A tryptophan on one of the target's strands is the landmark of this site, which also takes in helices lined with greasy and charged side chains. The target is pyridoxamine 5'-phosphate oxidase from Gammaproteobacteria, and the binder is a three-helix miniprotein of 64 residues. Nothing here is measured: the structures are computed, and every effect on binding comes from a model's assessment of the interface.

Target sequence: MSELELHRQRILQGGLTLSDLHPNPFQQLAHWLQQAKDSGIRYPNAISLSTVDSRGIPYQRMVMMRQFDEQGLVFFTSLGSRKAEHLATNQNASILLPWHMLERQVHVVGIVQPLGKLEIIKYFASRTKQNQLAAWLSDQPSPVSKRGVLEAKMSELRANFGRGEVSLPPFWGGYRLLPESFEFWQTGTDHINERFIYRQSEDGWQLGRFNP

Starting binder: MKRLEVYLIMYDLLKKLLAESKSKKDRKFLEDLIQGIKNNNDKVFKIFKDMFEEFGYEVTDKLF

The predicted pose of the binder on its target:
């Protein structure tokens, strides 16, 4: 019996009831994501993102969920991609975390907003957080005699841009899905599916149980 | 992409964002990143390398 199968059996032992679920769906997602990570499945943060074109036709593709918190679920893609074109005209989307090896899935439905460029830069700065940014600069003295060299070289390279010979493409395409609902699904103790839905309301998140 | 090309793109972007920003915290963050470029700071470059690689660009540590 594989380590994954043993972990799956431990997770699913005893089924799932309303009292087992966190009242905050972001905390519940964090809990299940951690269990998926601990199980050793490959790419526990891989998601299927559904978007809709201008005619209302749905499309799906796999992307990586890079971060989530109460401000949303973050993913990156090229701005020239079909999904970016869809999101420019229809902000409605859904994601699926397809943990079928654990007999689980999570559905999230919501509205997608673009991240600003500063937000994208902040995300990547936070990923390399082993040292705070200010501390990094304090520990590396500037060679005053060499300070103008990089700026001069950049100015020379920029002149090549001005002649139209080289185009240095900007990178872009960060997005945040703002959840309106979460659905948590797992196999029950006798293979009857357990399904729990969180819906946003004026008083916070309301959790209900639904049988398939 | 070479390190100098990454620096040029980010330097211009960061200067533009700095000119637009009014938040003291955001301005300090942007100024620190700009200074990191000027210092050729390896940890600051790592931030940018990770960004560009997320979008499929191959980035080298070679300055030129």
């Amino acid at each position: 019996m594989s380590e994954l199968e043993l972990h799956r059996q431990r997770i699913l032992q005893g089924g799932l009831t309303l009292s087992d679920l966190h009242p905050n769906p972001f905390q519940q997602l964090a809990h299940w994501l951690q269990q998926a990570k601990d199980s050793g499945i490959r790419y526990p943060n891989a998601i299927s993102l559904s978007t809709v074109d201008s005619r209302g036709i749905p499309y799906q593709r796999m992307v990586m969920m890079r971060q989530f918190d109460e401000q949303g679920l973050v993913f990156f893609t090229s701005l020239g991609s079909r999904k970016a074109e869809h999101l420019a005209t229809n902000q409605n989307a859904s994601i699926l975390l397809p943990w079928h090896m654990l007999e689980r899935q999570v559905h999230v439905v919501g509205i997608v907003q673009p991240l600003g460029k500063l937000e994208i830069i902040k995300y990547f700065a936070s990923r390399t957080k082993q040292n705070q940014l200010a501390a990094w600069l304090s520990d590396q003295p500037s060679p005053v005699s060499k300070r103008g060299v990089l700026e001069a070289k950049m100015s020379e390279l920029r002149a090549n841009f001005g002649r139209g010979e080289v185009s240095l493409p900007p990178f872009w395409g960060g997005y945040r899905l703002l959840p309106e609902s979460f659905e948590f699904w797992q196999t029950g103790t006798d293979h009857i599916n357990e399904r729990f839905i969180y819906r946003q309301s004026e008083d916070g998140w309301q959790l209900g149980r639904f049988n398939p | 992409m070479k390190r100098l090309e990454v620096y040029l793109i980010m330097y211009d972007l960061l200067k533009k964002l700095l000119a637009e920003s009014k938040s003291k915290k955001d301005r300090k963050f942007l100024e620190d990143l700009i200074q990191g470029i000027k210092n050729n700071n390896d940890k600051v470059f790592k931030i940018f390398k990770d960004m560009f690689e997320e979008f499929g660009y191959e980035v080298t540590d070679k300055l030129f």

That tryptophan is the target's W172. Each round changes the best binder so far, called the parent.

Which binds more strongly, the starting binder or a variant with I to V at position 37 and F to V at position 55?

Prediction: the variant, which becomes the parent. On helix 3, binder V55 keeps the phenylalanine's contacts with target F76, T77 and W172, trading G173 for S78. Position 37 still only grazes the target. Binder I9 and L13 now reach target F171, so a smaller side chain may let the binder settle closer, though the two changes share the credit.

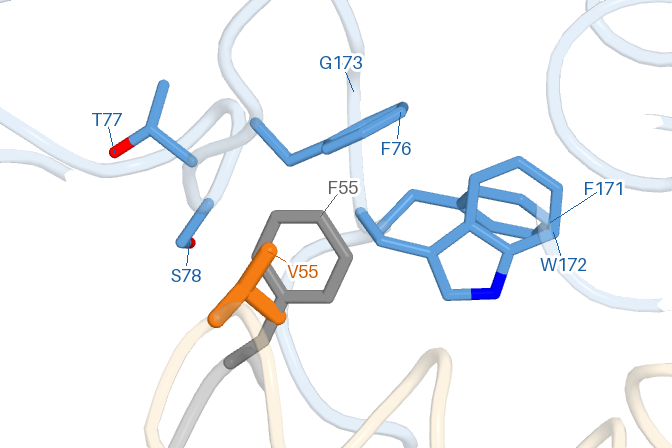
F to V at position 55 near target F76, S78 and W172, with the old side chain gray, the new one orange and target residues blue. These views use one predicted model apiece and draw its polar contacts as dashes; only those that persist from model to model count as bonds in the text.

Is a colleague right that L to Y at position 17 weakens binding?

Prediction: yes, it binds less well. The binder's leucine, on helix 1, rests against target K117 and L118, while tyrosine keeps only K117. The bulkier ring probably fits this spot poorly.

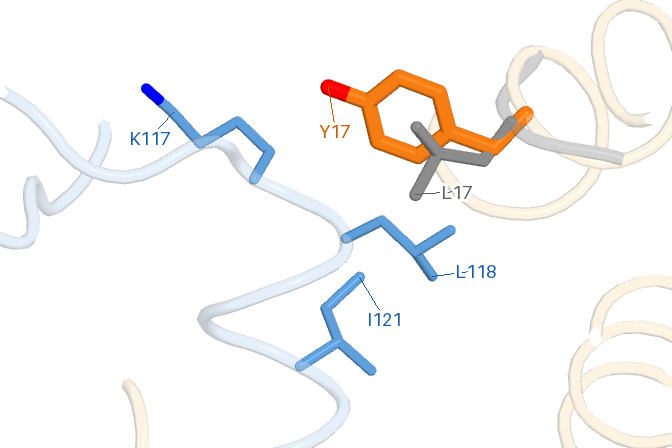
L to Y at position 17, with target K117, L118 and I121.

True or false: M to R at position 10, with D to R at position 50, raises affinity?

Prediction: false; it falls sharply, and the model cannot place the binder reliably. Binder M10 lay against target I121 and W172, whereas D50 hardly met the target. A charge on that greasy patch is the likelier culprit, but neither change is tested alone.

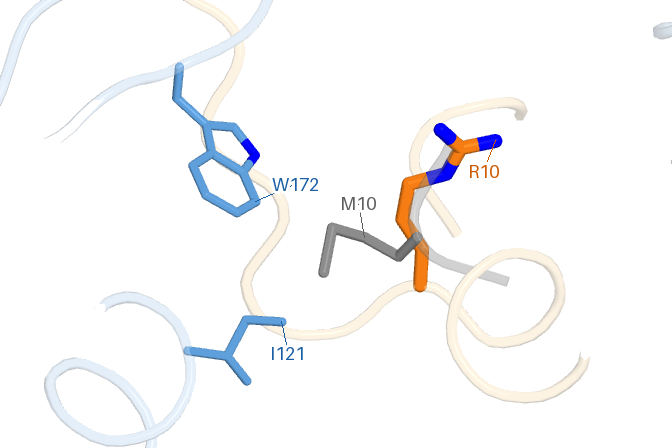
M to R at position 10 near target I121 and W172, with the variant overlaid on the parent's pose.

Would Q to K at position 35, with M to F at position 51, help or hurt?

Prediction: hurt. Binder position 35 touches target L137 either way. At position 51, phenylalanine keeps target F124 and W172 but trades I121 for I120. A rigid ring may fit less comfortably than flexible methionine.

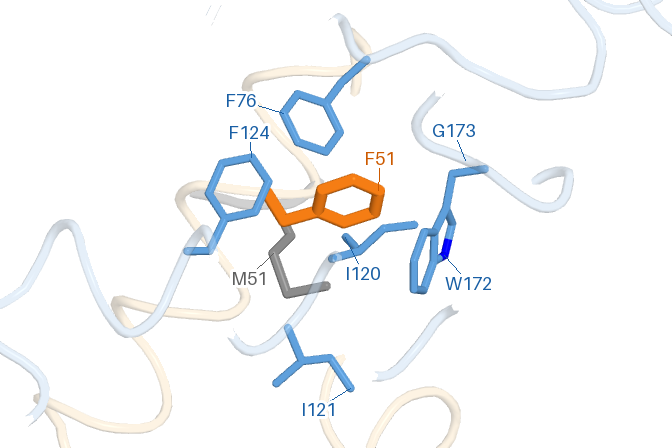
M to F at position 51, with target I120, I121, F124 and W172.

How does N to V at position 39, with V to A at position 55, rank against the parent?

Prediction: the parent binds more strongly. Binder position 39 swaps its contacts with target P141 and S142 for a backbone hydrogen bond to S145. Alanine at 55 holds target W172 but loses F76, T77 and S78, suggesting that this side chain can also be too small.

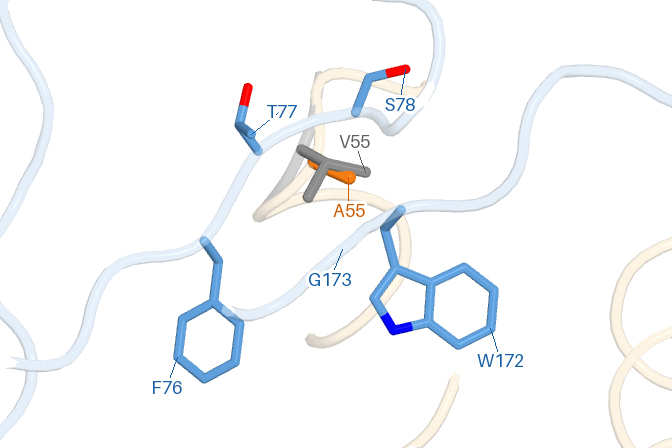
V to A at position 55, with target F76, T77, S78 and W172.

Does L to R at position 30, with D to N at position 32, bind more poorly, as a colleague suspects?

Prediction: yes, much more poorly. Both helix 2 positions keep their target partners, L118 for position 30 and L133 and L137 for 32. Elsewhere, binder M10 and L13 lose W172, and L17 loses L118. Arginine may disturb the greasy packing around it.

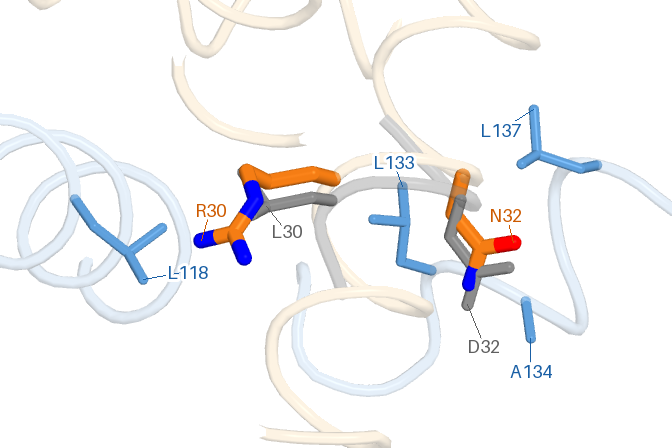
L to R at position 30 and D to N at position 32, with target L118, L133 and L137.

True or false: I to M at position 9 boosts affinity?

Prediction: true, and this becomes the parent. Methionine meets the same target loop residues as isoleucine, L168, P169 and F171, so its own contacts don't explain the gain. Among other shifts, binder Y57 gains a hydrogen bond to target S78. Perhaps the unbranched chain allows better seating.

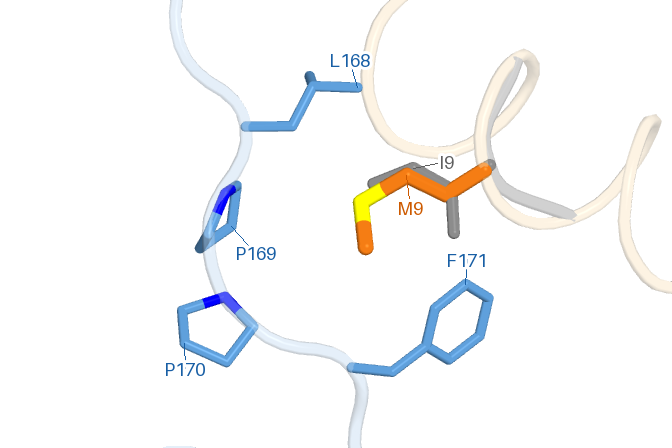
I to M at position 9, with target L168, P169 and F171.

Would L to R at position 30, with E to D at position 54, help or hurt?

Prediction: hurt badly. Binder R30 still touches target L118, and M10 again loses W172. On helix 3, E54 forms salt bridges with target R66 and R127; the shorter aspartate reaches only R66. Either change could be responsible.

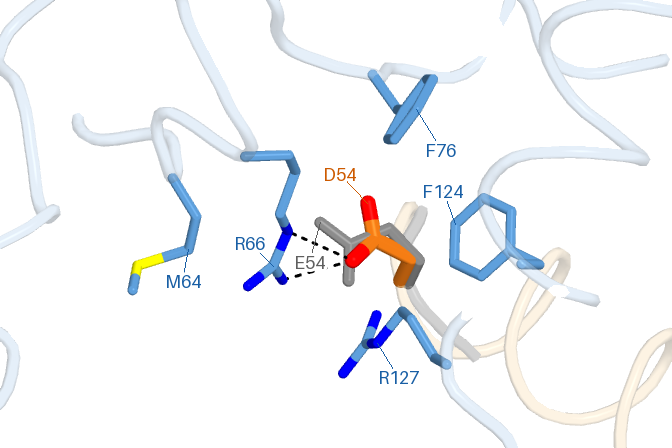
E to D at position 54, with target R66, F76, F124 and R127.

Which binds more strongly, the parent or E to R at position 54?

Prediction: the parent, by a wide margin. The binder's salt bridges give way to a positive charge beside target R66 and R127, and contact with F76 goes too. Repulsion is the natural reading.

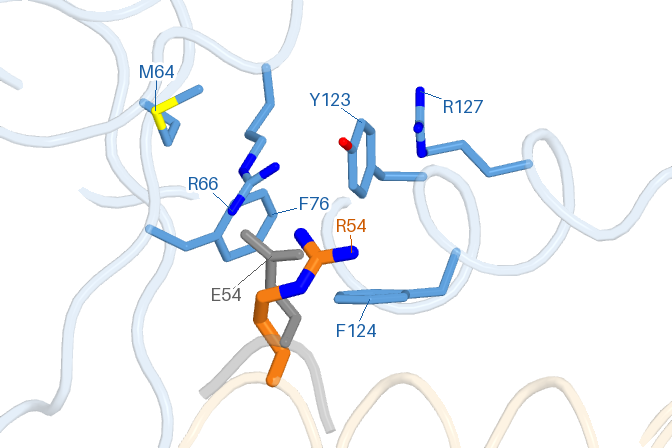
E to R at position 54, with target R66, F76 and R127.

Is a colleague right to expect weaker binding from E to Y at position 5 with L to A at position 17?

Prediction: yes, far weaker. Binder position 5 moves from target L168 to L157 and F161, while alanine at 17 loses both K117 and L118. Alongside the earlier tyrosine, this suggests that leucine is a good size for position 17.

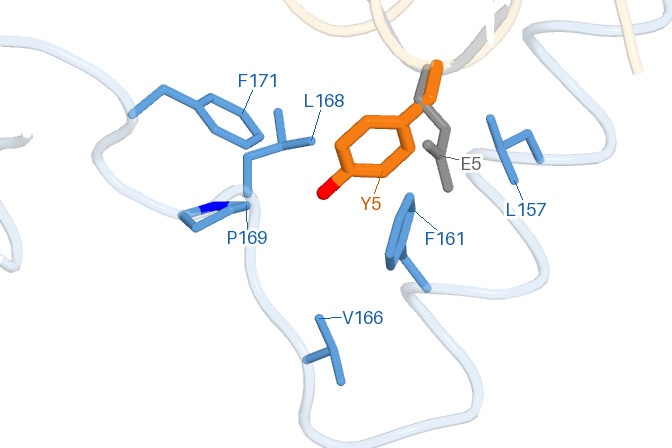
E to Y at position 5, with target L157, F161 and L168.

True or false: G to A at position 36 increases affinity?

Prediction: false; it stays about level, and the parent stands. Both residues merely brush target L137 from helix 2, so the extra methyl probably has little to grip.

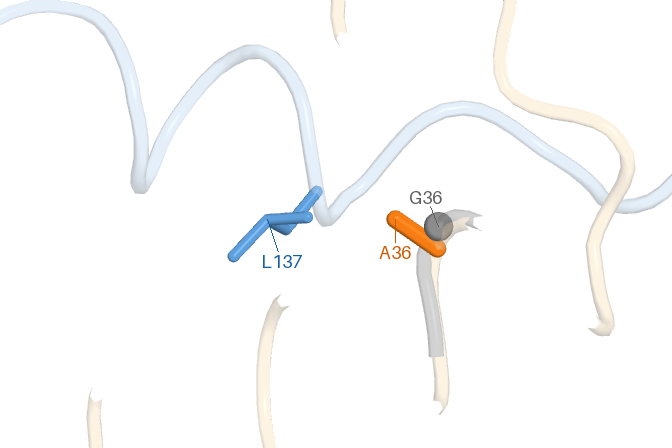
G to A at position 36, with target L137.

Would V to M at position 44, with Y to S at position 57, help or hurt?

Prediction: hurt a great deal. Binder V44 sat against target W136. Y57, in the binder's tail, lay on target P169 and hydrogen-bonded to S78 and the P170 backbone. Neither replacement keeps a lasting contact, so both losses may matter.

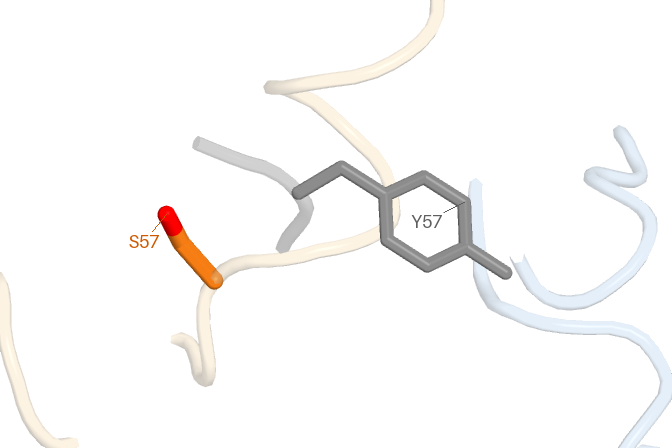
Y to S at position 57, with the old binder overlaid on the new pose and no target residue near enough to draw.

How does D to E at position 50 rank against the parent?

Prediction: they look equivalent, so the parent stays. Either acid only skims target F124 and T128, and extra length seems to offer little at this edge.

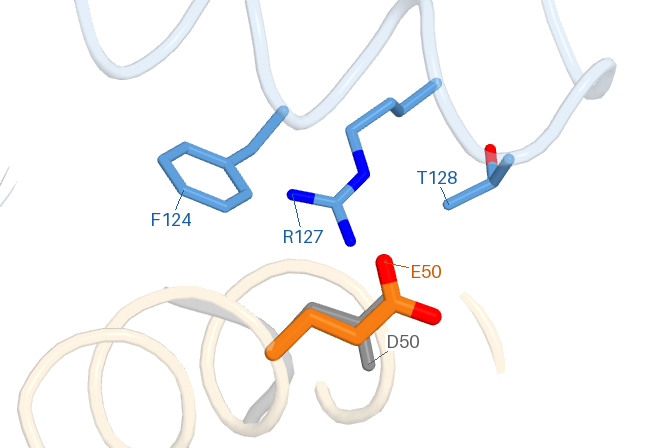
D to E at position 50, with target F124, R127 and T128.

Does Y to M at position 7 weaken binding, as a colleague believes?

Prediction: yes, it is weaker. The binder's tyrosine leans on target L150, while methionine finds no stable partner. The broad ring probably helps seat helix 1.

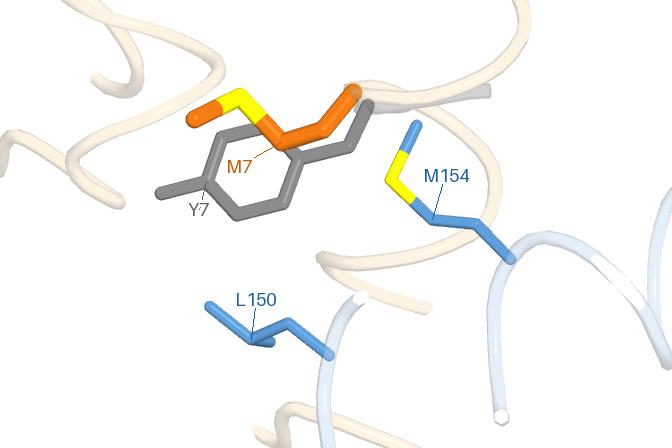
Y to M at position 7, with target L150 and M154.

True or false: L to P at position 8, with V to H at position 37, improves affinity?

Prediction: false; it drops steeply. Binder L8 lies across target M154, L157 and R158; proline keeps L157 and picks up F161. Position 37 touches target M154 either way. Proline lacks the backbone hydrogen a helix needs and may distort helix 1, though histidine could contribute.

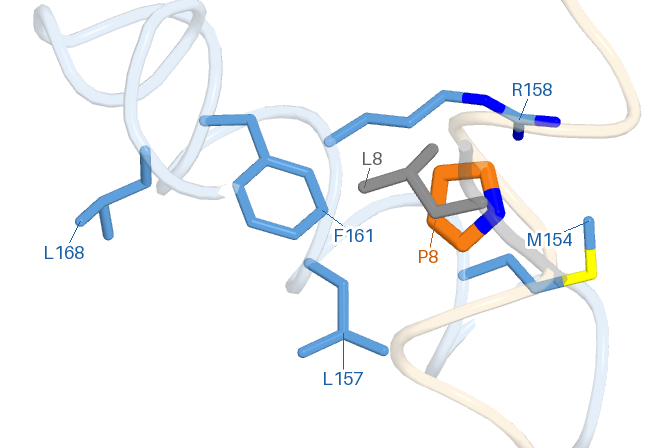
L to P at position 8, with target M154, L157, R158 and F161.

Would N to F at position 41, with E to D at position 54, help or hurt?

Prediction: hurt severely. Binder N41, in a loop, touches target L137 and hydrogen-bonds to the W136 backbone; phenylalanine does neither. Aspartate at 54 again misses target R127, but its share of the damage is unclear.

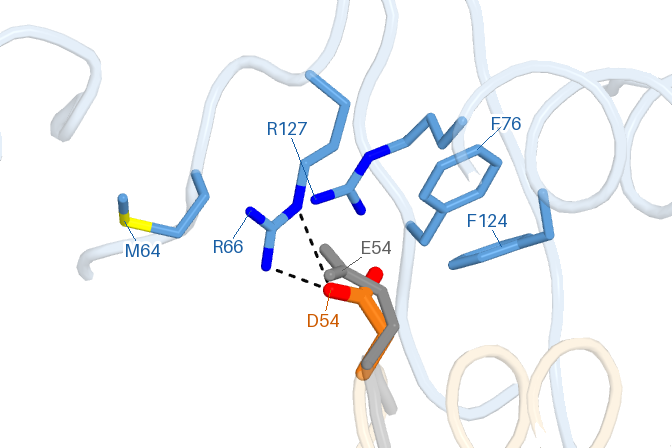
E to D at position 54, with target R66, F124 and R127.

Which binds more strongly, the parent or L to D at position 8 with K to S at position 46?

Prediction: the parent, by far. Binder D8 keeps leucine's partners and even adds a salt bridge to target R158, while position 46 loses only a faint touch on Q130. The cost of placing a charge against target M154 and L157 may outweigh the new bridge.

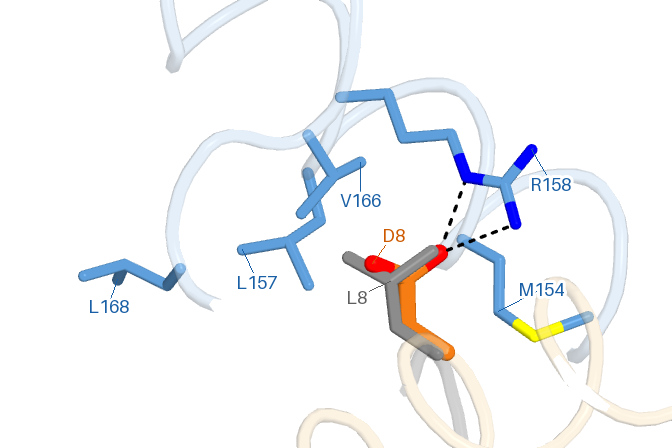
L to D at position 8, with target M154, L157 and R158.

The best design carries I to V at position 37, F to V at position 55 and I to M at position 9. It has a confidently modelled interface and is predicted to bind far better than the start.

Final binder: MKRLEVYLMMYDLLKKLLAESKSKKDRKFLEDLIQGVKNNNDKVFKIFKDMFEEVGYEVTDKLF

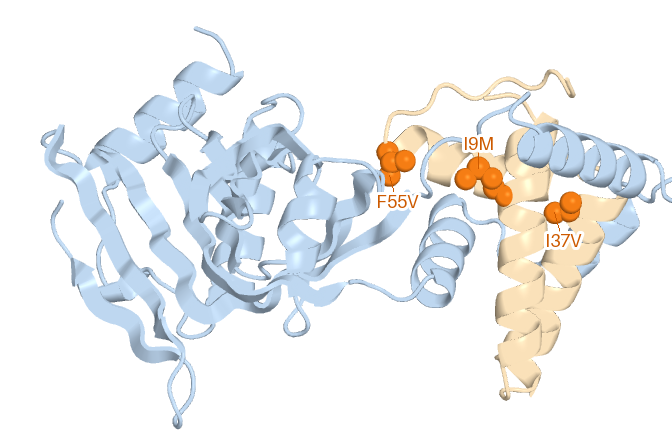
The final complex, with the target pale blue, the binder pale orange and the changed side chains as orange spheres.

The predictions favor greasy side chains of well-matched size. Binder M10, L13, M51 and V55 gather around target W172, with valine at 55 appearing in better designs than either phenylalanine or alanine. Methionine suits binder position 9 against the target's L168 to F171 loop, leucines at 17 and 30 cover target L118, and binder Y7 and L8 cover target L150 and M154.

Polar contacts seem to need reach and matching chemistry: glutamate at binder position 54 for target R66 and R127, and probably asparagine at 41 and tyrosine at 57 for their hydrogen bonds. Positions 36 and 50 tolerate the small changes tried. The predictions argue against a positive charge at 54, tyrosine at 17 and methionine at 7. Less firmly, since these came in paired changes, they discourage proline within helix 1 and charges at 8, 10 or 30.